# Shaping an antibody Fv against a BolA-like protein

The target is a BolA-like protein from Saccharomycetales yeasts, possibly a single domain of it. The site spans several strands, neighboring loops and a helical patch.

Target sequence: MWKIAIRRYTTLGLDPAEKHIYDKLQKALDPKSLFVKDVSGGCGSMYAINIESKAFNGINVVKQHRLVNSILKDEISKWHGLQLVTKPVKD

Starting Fv: VH: QVQLLESGGKLVKPGGSLRLSCAASGFTFSSYVMIWIRQAPGKGLEWISYINANGDFKIYADSLMGRFTISRDNAKNSLYLQMNSLRTEDTAVYYCARGNGGGGGGRNPWRGLDHWGQGTLVTVSS VL: DIVMTQSPLSLPVTPGEPASISCRSSQSLAPNEVFNFLEWYLQKPGQSPQLLIYLASNRASGVPDRFSGSGSGTDFTLKISRVEAEDAGVYYCMQSLQRLYTFGGGTKVEIK

Structure prediction before any mutation:
């Protein structure tokens, strides 16, 4: 019987660092859609994030990014890069 | 020079076990994710397992049905694949590969599987 | 489960002529609209695969500039502007979006 954590139902293929970021954003922003990927090839130093949330409705992109940055303040301080896409929820 | 060398491939009977090794040199092995990929004779490439740099995260292809275990020993610059309950469909050349990342103080983005070993042949036959 | 579909399966080419290989994914490989998580590899006869292109369009170190990658989302193309004899082999695309990553079925380039 294999004991590998079941990755598919909550955090499809995410490594522990990616899952940490994913869970933190999920809890804080309750997103409609969320993508988190370490784009440094497993080093944990560069991330791509796409997040769609009602929390972004009615505020401009700069404020949307500031909200994400404040949630991930401690994590981002250790990173070399972040590619962030934020989207308000339509309708 | 980055080098990856697989070993341990041989003829085994169905139901048997075999451990593959991949010896790494020429880079900081402990900073890179490592992958096993196999290729059945005359067939395409199949990604079968992934292990992150410190070894605390592992993924396997569903087709393996829990029969294989990836591991690494960062002190020995070695990657392993323990294969149990072998079947004839496991017959393949097994490659280890390095996922490019972590270089330049972690400033290098993902750049694919930039180095591959030469492969080791596993034959599962009665 | 991202399925990668390559065409053609076999591509005979006269040396000096261009070649074009198509790769299609079952879902977008550009979820953040910045990166396309797609790589190209070449497996020459009797050799292990080698990386040609990463993130859809970037040549790996040491890869000649006659190789170029393009495309976005679900449709990707590898082009060889002038095929040389050493370019013979099987070309694979691979999605690098979701672990475990998946390969296309391969395109065999043969030099006539």
């Amino acid at each position: 019987m294999w004991k590998i954590a079941i990755r598919r139902y909550t955090t499809l293929g995410l490594d522990p660092a990616e899952k940490h970021i994913y869970d933190k954003l999920q809890k804080a922003l309750d997103p409609k859609s969320l993508f988190v990927k370490d784009v440094s090839g497993g080093c944990g130093s560069m991330y791509a994030i796409n997040i769609e949330s009602k929390a972004f409705n009615g505020i401009n992109v700069v404020k949307q990014h500031r909200l994400v940055n404040s949630i991930l303040k401690d994590e981002i301080s250790k990173w070399h890069g972040l590619q962030l896409v934020t989207k308000p929820v339509k309708d | 020079q980055v080098q990856l060398l697989e070993s341990g491939g041989k003829l085994v009977k169905p139901g048997g076990s075999l451990r593959l090794s991949c010896a790494a040199s020429g880079f900081t092995f402990s900073s890179y994710v490592m992958i096993w990929i196999r290729q059945a004779p005359g067939k395409g490439l199949e990604w079968i397992s992934y292990i992150n740099a410190n070894g605390d995260f592992k993924i396997y292809a569903d087709s393996l049905m829990g029969r294989f275990t990836i591991s690494r020993d960062n002190a020995k610059n070695s990657l392993y694949l323990q294969m149990n309950s072998l079947r004839t469909e496991d017959t393949a050349v097994y490659y280890c590969a390095r996922g490019n990342g972590g270089g330049g103080g972690g400033r290098n983005p993902w750049r694919g599987l930039d180095h591959w070993g030469q492969g080791t042949l596993v034959t599962v036959s009665s | 489960d991202i399925v990668m579909t390559q065409s053609p399966l076999s591509l005979p080419v006269t040396p000096g002529e261009p070649a074009s290989i198509s790769c299609r994914s079952s879902q977008s490989l550009a979820p953040n609209e910045v990166f396309n998580f797609l790589e190209w590899y070449l497996q020459k006869p009797g050799q292990s695969p080698q990386l040609l292109i990463y993130l859809a369009s970037n040549r790996a170190s040491g890869v000649p500039d006659r190789f170029s990658g393009s495309g976005s989302g679900t449709d990707f193309t590898l082009k060889i502007s002038r095929v040389e004899a050493e370019d013979a082999g099987v070309y694979y695309c691979m999605q690098s979006l979701q672990r475990l990553y998946t390969f296309g079925g391969g395109t065999k380039v043969e030099i006539k």

All structures and binding outcomes here are computed predictions, and none comes from an experiment. Numbering runs sequentially along each chain. Binder residues are marked heavy or light; all others are the target's. Each variant is made from and compared with the reference, the best design so far.

## The heavy loops and light CDR-L1

Evaluate heavy F57T, heavy G106L and light F37W: better binder, worse binder, or equivalent?

Result: A far worse binder is predicted. In the reference, heavy Phe57 lies against Leu14, Asp15 and Pro16, the heavy Gly106 backbone hydrogen-bonds to Ser45, and light Phe37 covers Lys37 and Val39. The variant cannot be placed reliably, so its contacts are unknown.

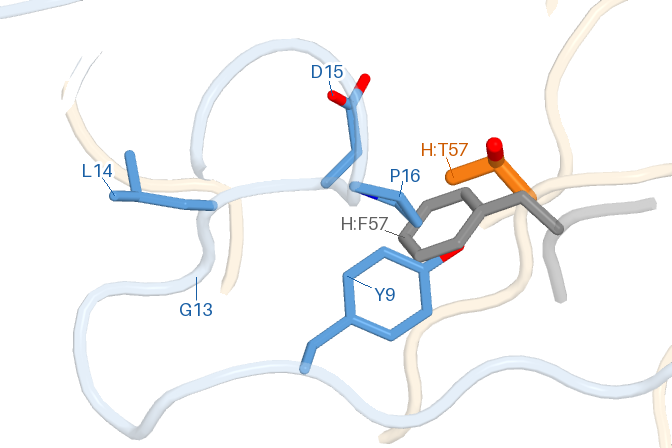
Heavy F57T near Leu14, Asp15 and Pro16, with the old side chain gray, the new one orange and the target blue. Throughout, dashed lines are the polar contacts of just the one model drawn; a bond that most other predictions lack is treated as absent in the text.

Which direction does binding move with heavy G106K, heavy P109F and light N32H?

Result: Upward in the prediction, and this becomes the reference. Light Asn32 touched Ala48; histidine also reaches target Phe35, Ile49 and Gln83, hydrogen-bonding to the backbones of the last two. Heavy Phe109 rests on Met46, which proline only grazed. These rings plausibly outweigh the hydrogen bonds lost at heavy positions 102, 105 and 106, though no replacement is isolated.

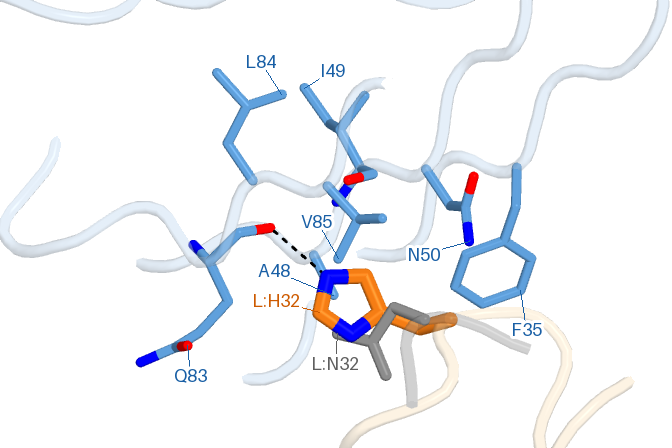
Light N32H among target Phe35, Ala48, Ile49 and Gln83.

## Light CDR-L3 and the acidic patch

Are light F37L, S96F and R99K together neutral for binding?

Result: No, they are predicted to be highly detrimental. Light Arg99 had salt bridges to Asp15 and Glu18, while light Phe37 and the light Ser96 backbone both met Lys37. No dependable arrangement emerges for the variant, leaving the cause open.

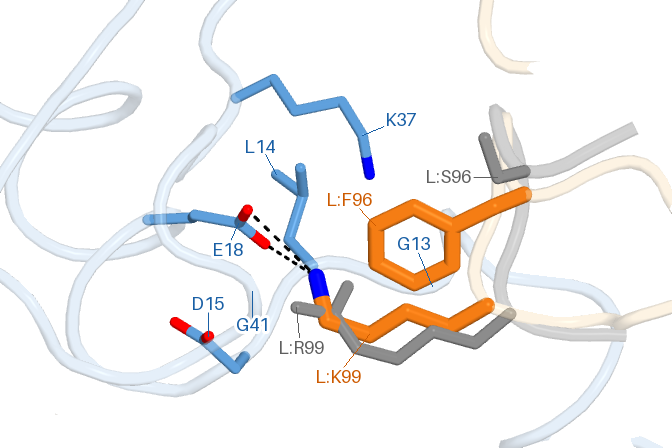
Light R99K and S96F beside Asp15, Glu18 and Lys37.

How do light E33W, S96T and R99Q look for binding?

Result: Poor; modelled binding deteriorates sharply. Light Gln99 touches Tyr9 instead of pairing with the acidic patch, and light Trp33 trades a Lys87 salt bridge for contact with Val85. Light Thr96 keeps the backbone bond to Lys37. The binder shifts and light His32 loses its hydrogen bonds, perhaps because the arginine helped anchor it.

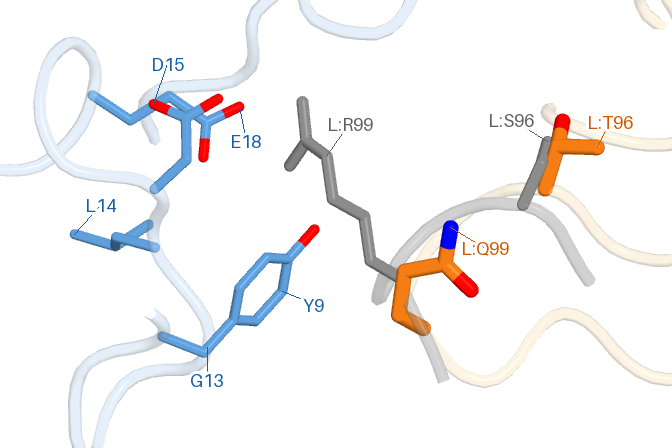
Light R99Q and S96T with Tyr9, Asp15 and Glu18.

## Heavy CDR-H3 and the glycine-rich target loop

Is binding worse or better with heavy N108D?

Result: Neither; predicted binding is about unchanged, and the reference stays. Both side chains only skim the region around Val39 and Ser40, so the added charge probably has little to act on.

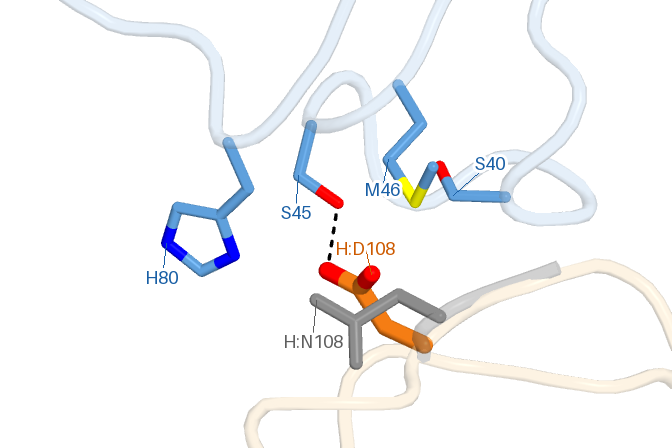
Heavy N108D near Ser40, Ser45, Met46 and His80.

True or false: heavy G101T with light S96D and Q98D strengthens binding.

Result: False; computed binding gets weaker. Heavy Thr101 makes fuller contact with Cys43, light Asp96 retains the backbone bond to Lys37, and light Asp98 loses faint contact with Thr11 and Leu12. These contacts do not explain the decline, although added negative charge may suit a loop facing Asp15 and Glu18 poorly.

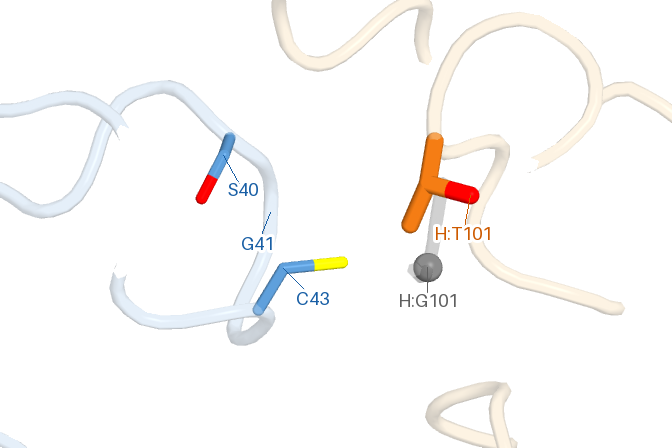
Heavy G101T beside Ser40, Gly41 and Cys43.

Evaluate heavy V33E, I59L and W110H: better binder, worse binder, or equivalent?

Result: A worse binder, by prediction. Heavy Glu33 settles against Gly41, and heavy Leu59 against Thr10. Heavy His110 keeps the backbone bond to Val39 but lies on that residue instead of Gly41, while light Phe35 loses Val39. The smaller ring may disturb packing that both chains share.

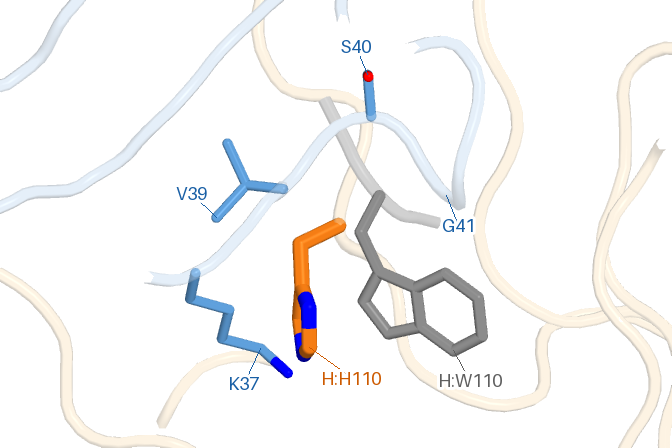
Heavy W110H with Val39, Ser40 and Gly41.

## Light CDR-L1 on the strands, heavy CDR-H2 by the helix

Which direction does binding move with light H32S, E33D and F37L?

Result: Downward, as modelled. Light Ser32 lacks the histidine's hydrogen bonds, light Asp33 loses the Lys87 salt bridge, and light Leu37 keeps Lys37 but gives up target Phe35 and Val39. Although light Val34 gains Gln83, the smaller side chains seem to cover the strands less well.

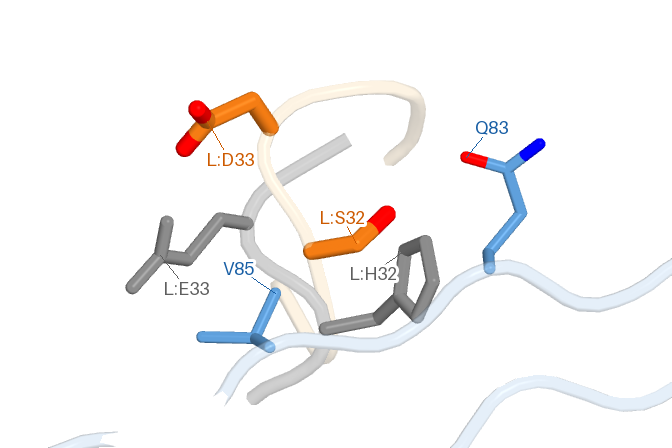
Light H32S and E33D near Gln83 and Val85, with the old binder laid onto the new pose.

Is heavy F57N a neutral change as far as binding goes?

Result: No, it is expected to be detrimental. Asparagine still meets Asp15 and Pro16 but loses Leu14, and a new hydrogen bond from heavy Asn100 to the Ser40 backbone does not compensate. This lone replacement suggests that the ring's hydrophobic contact matters.

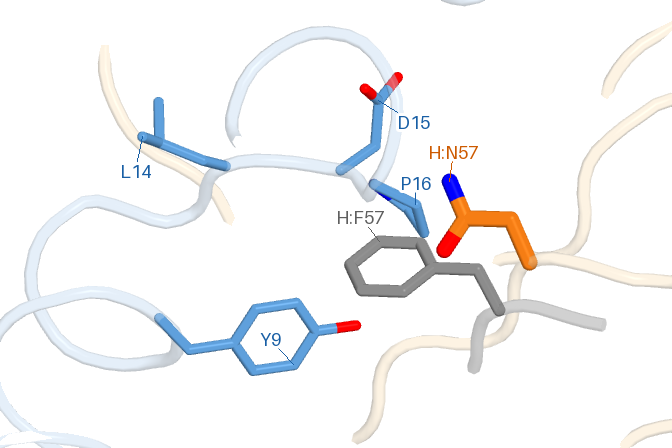
Heavy F57N against Leu14, Asp15 and Pro16.

How does light V34T look for binding?

Result: Promising: predicted binding improves, and the replacement is kept. Neither residue holds a lasting contact with the target, but light His32 gains Val85 and heavy Arg107 gains Met46. The effect is presumably indirect, with the similarly shaped but more polar threonine adjusting the loop.

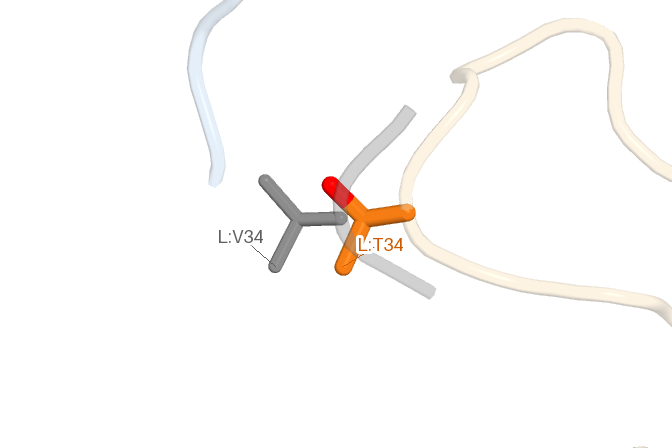
Light V34T, with no target residue close enough to draw.

Is binding worse or better with heavy D56G, heavy G105N and light E33P?

Result: Better in the prediction, and all three enter the reference. Light Pro33 exchanges the Lys87 salt bridge for nonpolar contact with Val85 and may stiffen its loop. Heavy Gly56 loses a glancing contact with Pro16, and heavy Asn105 lacks the backbone bond to His80 that glycine had regained. The gain cannot be assigned to one replacement.

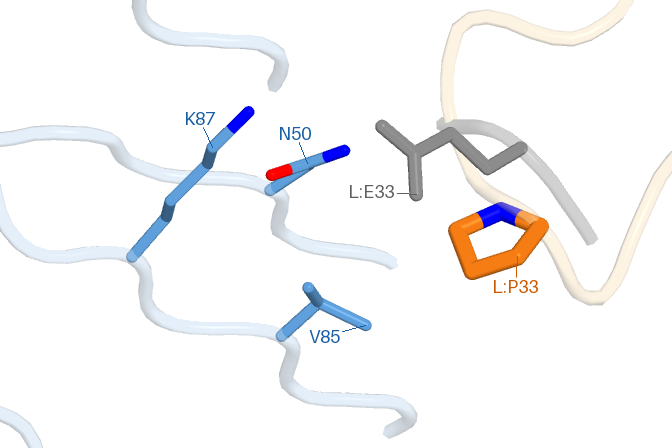
Light E33P near Asn50, Val85 and Lys87.

## The interface across both chains

True or false: heavy Y50S, heavy N100R and light P31K strengthen binding.

Result: False; modelled binding gets much weaker. The heavy replacements lose only marginal contacts around Ser40 and Gly41. Light Lys31, like proline, meets target Phe35 and bonds to Asn50 through its backbone. The contacts leave so large a drop unexplained; altered loop shape or added positive charge could contribute.

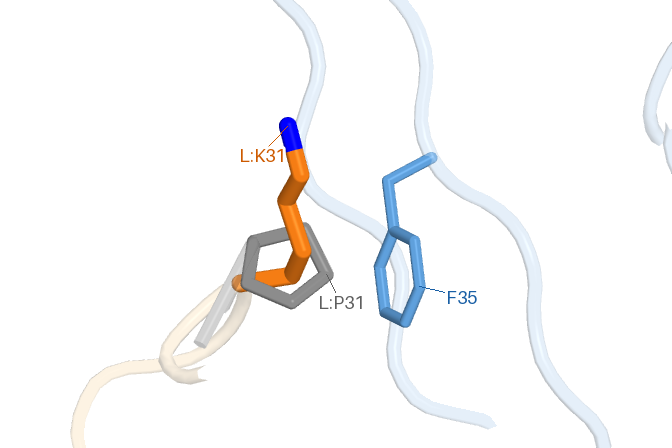
Light P31K beside target Phe35.

Evaluate heavy F57V with light F35D and L97H: better binder, worse binder, or equivalent?

Result: A far worse binder is expected. Three hydrophobic contacts change at once: heavy Phe57 on the Leu14 patch, light Phe35 on Val39, Ala48 and Gln83, and light Leu97 on target Phe35. Burying aspartate there would probably be costly, but the variant's placement is too uncertain to tell.

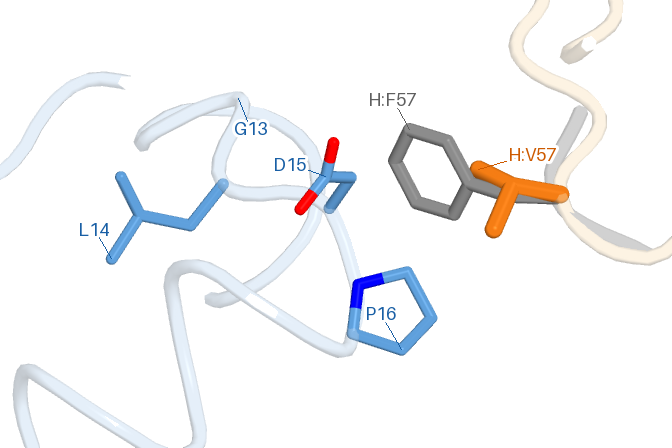
Heavy F57V near Leu14, Asp15 and Pro16, with the variant laid onto the earlier design's pose.

Which direction does binding move with heavy F57T, heavy I59T and light F37Y?

Result: Steeply downward, as computed, with no trustworthy binding geometry. Heavy Ile59 had no stable contact to lose. Removing the heavy Phe57 ring may cost packing, and the hydroxyl of light Tyr37 may fit poorly among target Phe35, Lys37 and Val39.

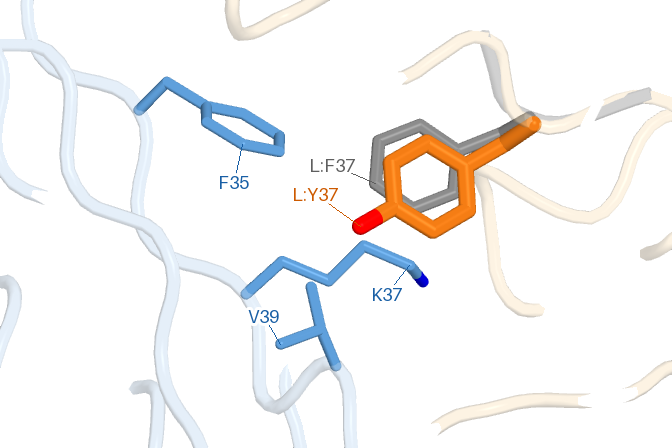
Light F37Y by target Phe35, Lys37 and Val39, with the variant laid onto the earlier design's pose.

Are heavy V33R, heavy K106G and light F37L together neutral for binding?

Result: No, predicted binding suffers greatly. Heavy Arg33 gains a salt bridge to Asp38 and a hydrogen bond to the Ser40 backbone, while heavy Gly106 loses only a brush with His80. However, light Leu37 retains just Lys37, and light His32 stops packing against target Phe35, Ala48 and Ile49. The new polar contacts apparently cannot offset these losses.

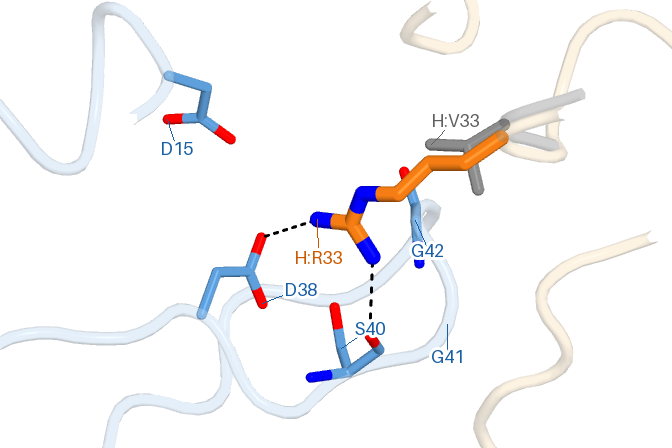
Heavy V33R with Asp38, Ser40 and Gly41.

How does heavy K106G with light H32S and F37L look for binding?

Result: Poor; computed binding falls a long way. Heavy Gly106 recovers its backbone bond to Ser45, but light Ser32 merely grazes Gln83 and Val85, and light Leu37 again holds only Lys37. Light Pro33 also loses Val85 and light Phe35 loses Ala48, suggesting that the loop's contacts depend on one another.

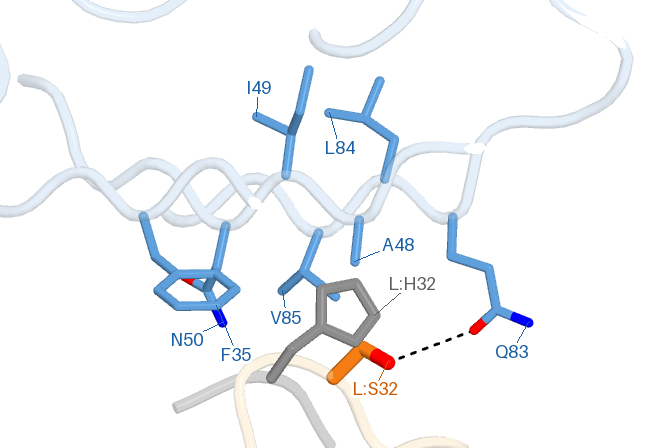
Light H32S among target Phe35, Ala48, Ile49, Gln83 and Val85.

## The whole interface

The best design carries heavy D56G, G105N, G106K and P109F with light N32H, E33P and V34T. It is predicted to bind far better than the start, with a confidently modelled interface.

Final Fv: VH: QVQLLESGGKLVKPGGSLRLSCAASGFTFSSYVMIWIRQAPGKGLEWISYINANGGFKIYADSLMGRFTISRDNAKNSLYLQMNSLRTEDTAVYYCARGNGGGGNKRNFWRGLDHWGQGTLVTVSS VL: DIVMTQSPLSLPVTPGEPASISCRSSQSLAPHPTFNFLEWYLQKPGQSPQLLIYLASNRASGVPDRFSGSGSGTDFTLKISRVEAEDAGVYYCMQSLQRLYTFGGGTKVEIK

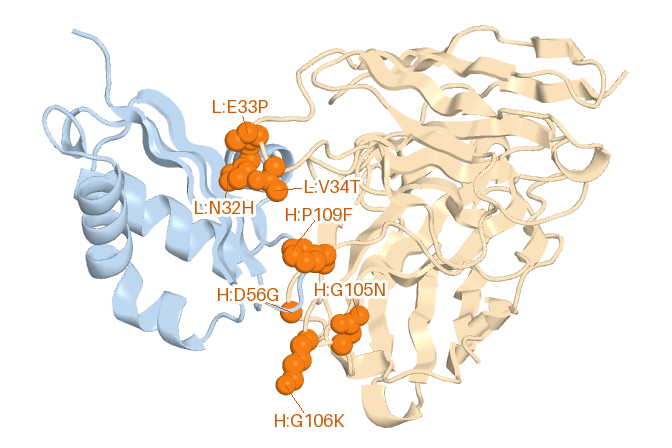
The final complex, with the target pale blue, the binder pale orange and side chains that differ from the start as orange spheres.

On the target's strands, the predictions favor a ring-rich light CDR-L1: histidine at light 32 for packing and hydrogen bonds to the target backbone, phenylalanines at light 35 and 37, and prolines at light 31 and 33. Threonine is preferred to valine at light 34, despite lacking a stable contact.

Around that core, they favor heavy Phe57 on the Leu14 patch and large aromatics at heavy 109 and 110 over Val39, Gly41 and Met46. Light Arg99 supplies positive charge for Asp15 and Glu18, while light Tyr101 and the CDR-L3 backbone hydrogen-bond to Lys37.

The predictions argue against shrinking heavy Phe57, heavy Trp110 or light His32, replacing light Phe37 or light Arg99, and adding acids to CDR-L3. Of these cautions, only the one for heavy Phe57 rests on an isolated replacement; the others are inferred from combinations.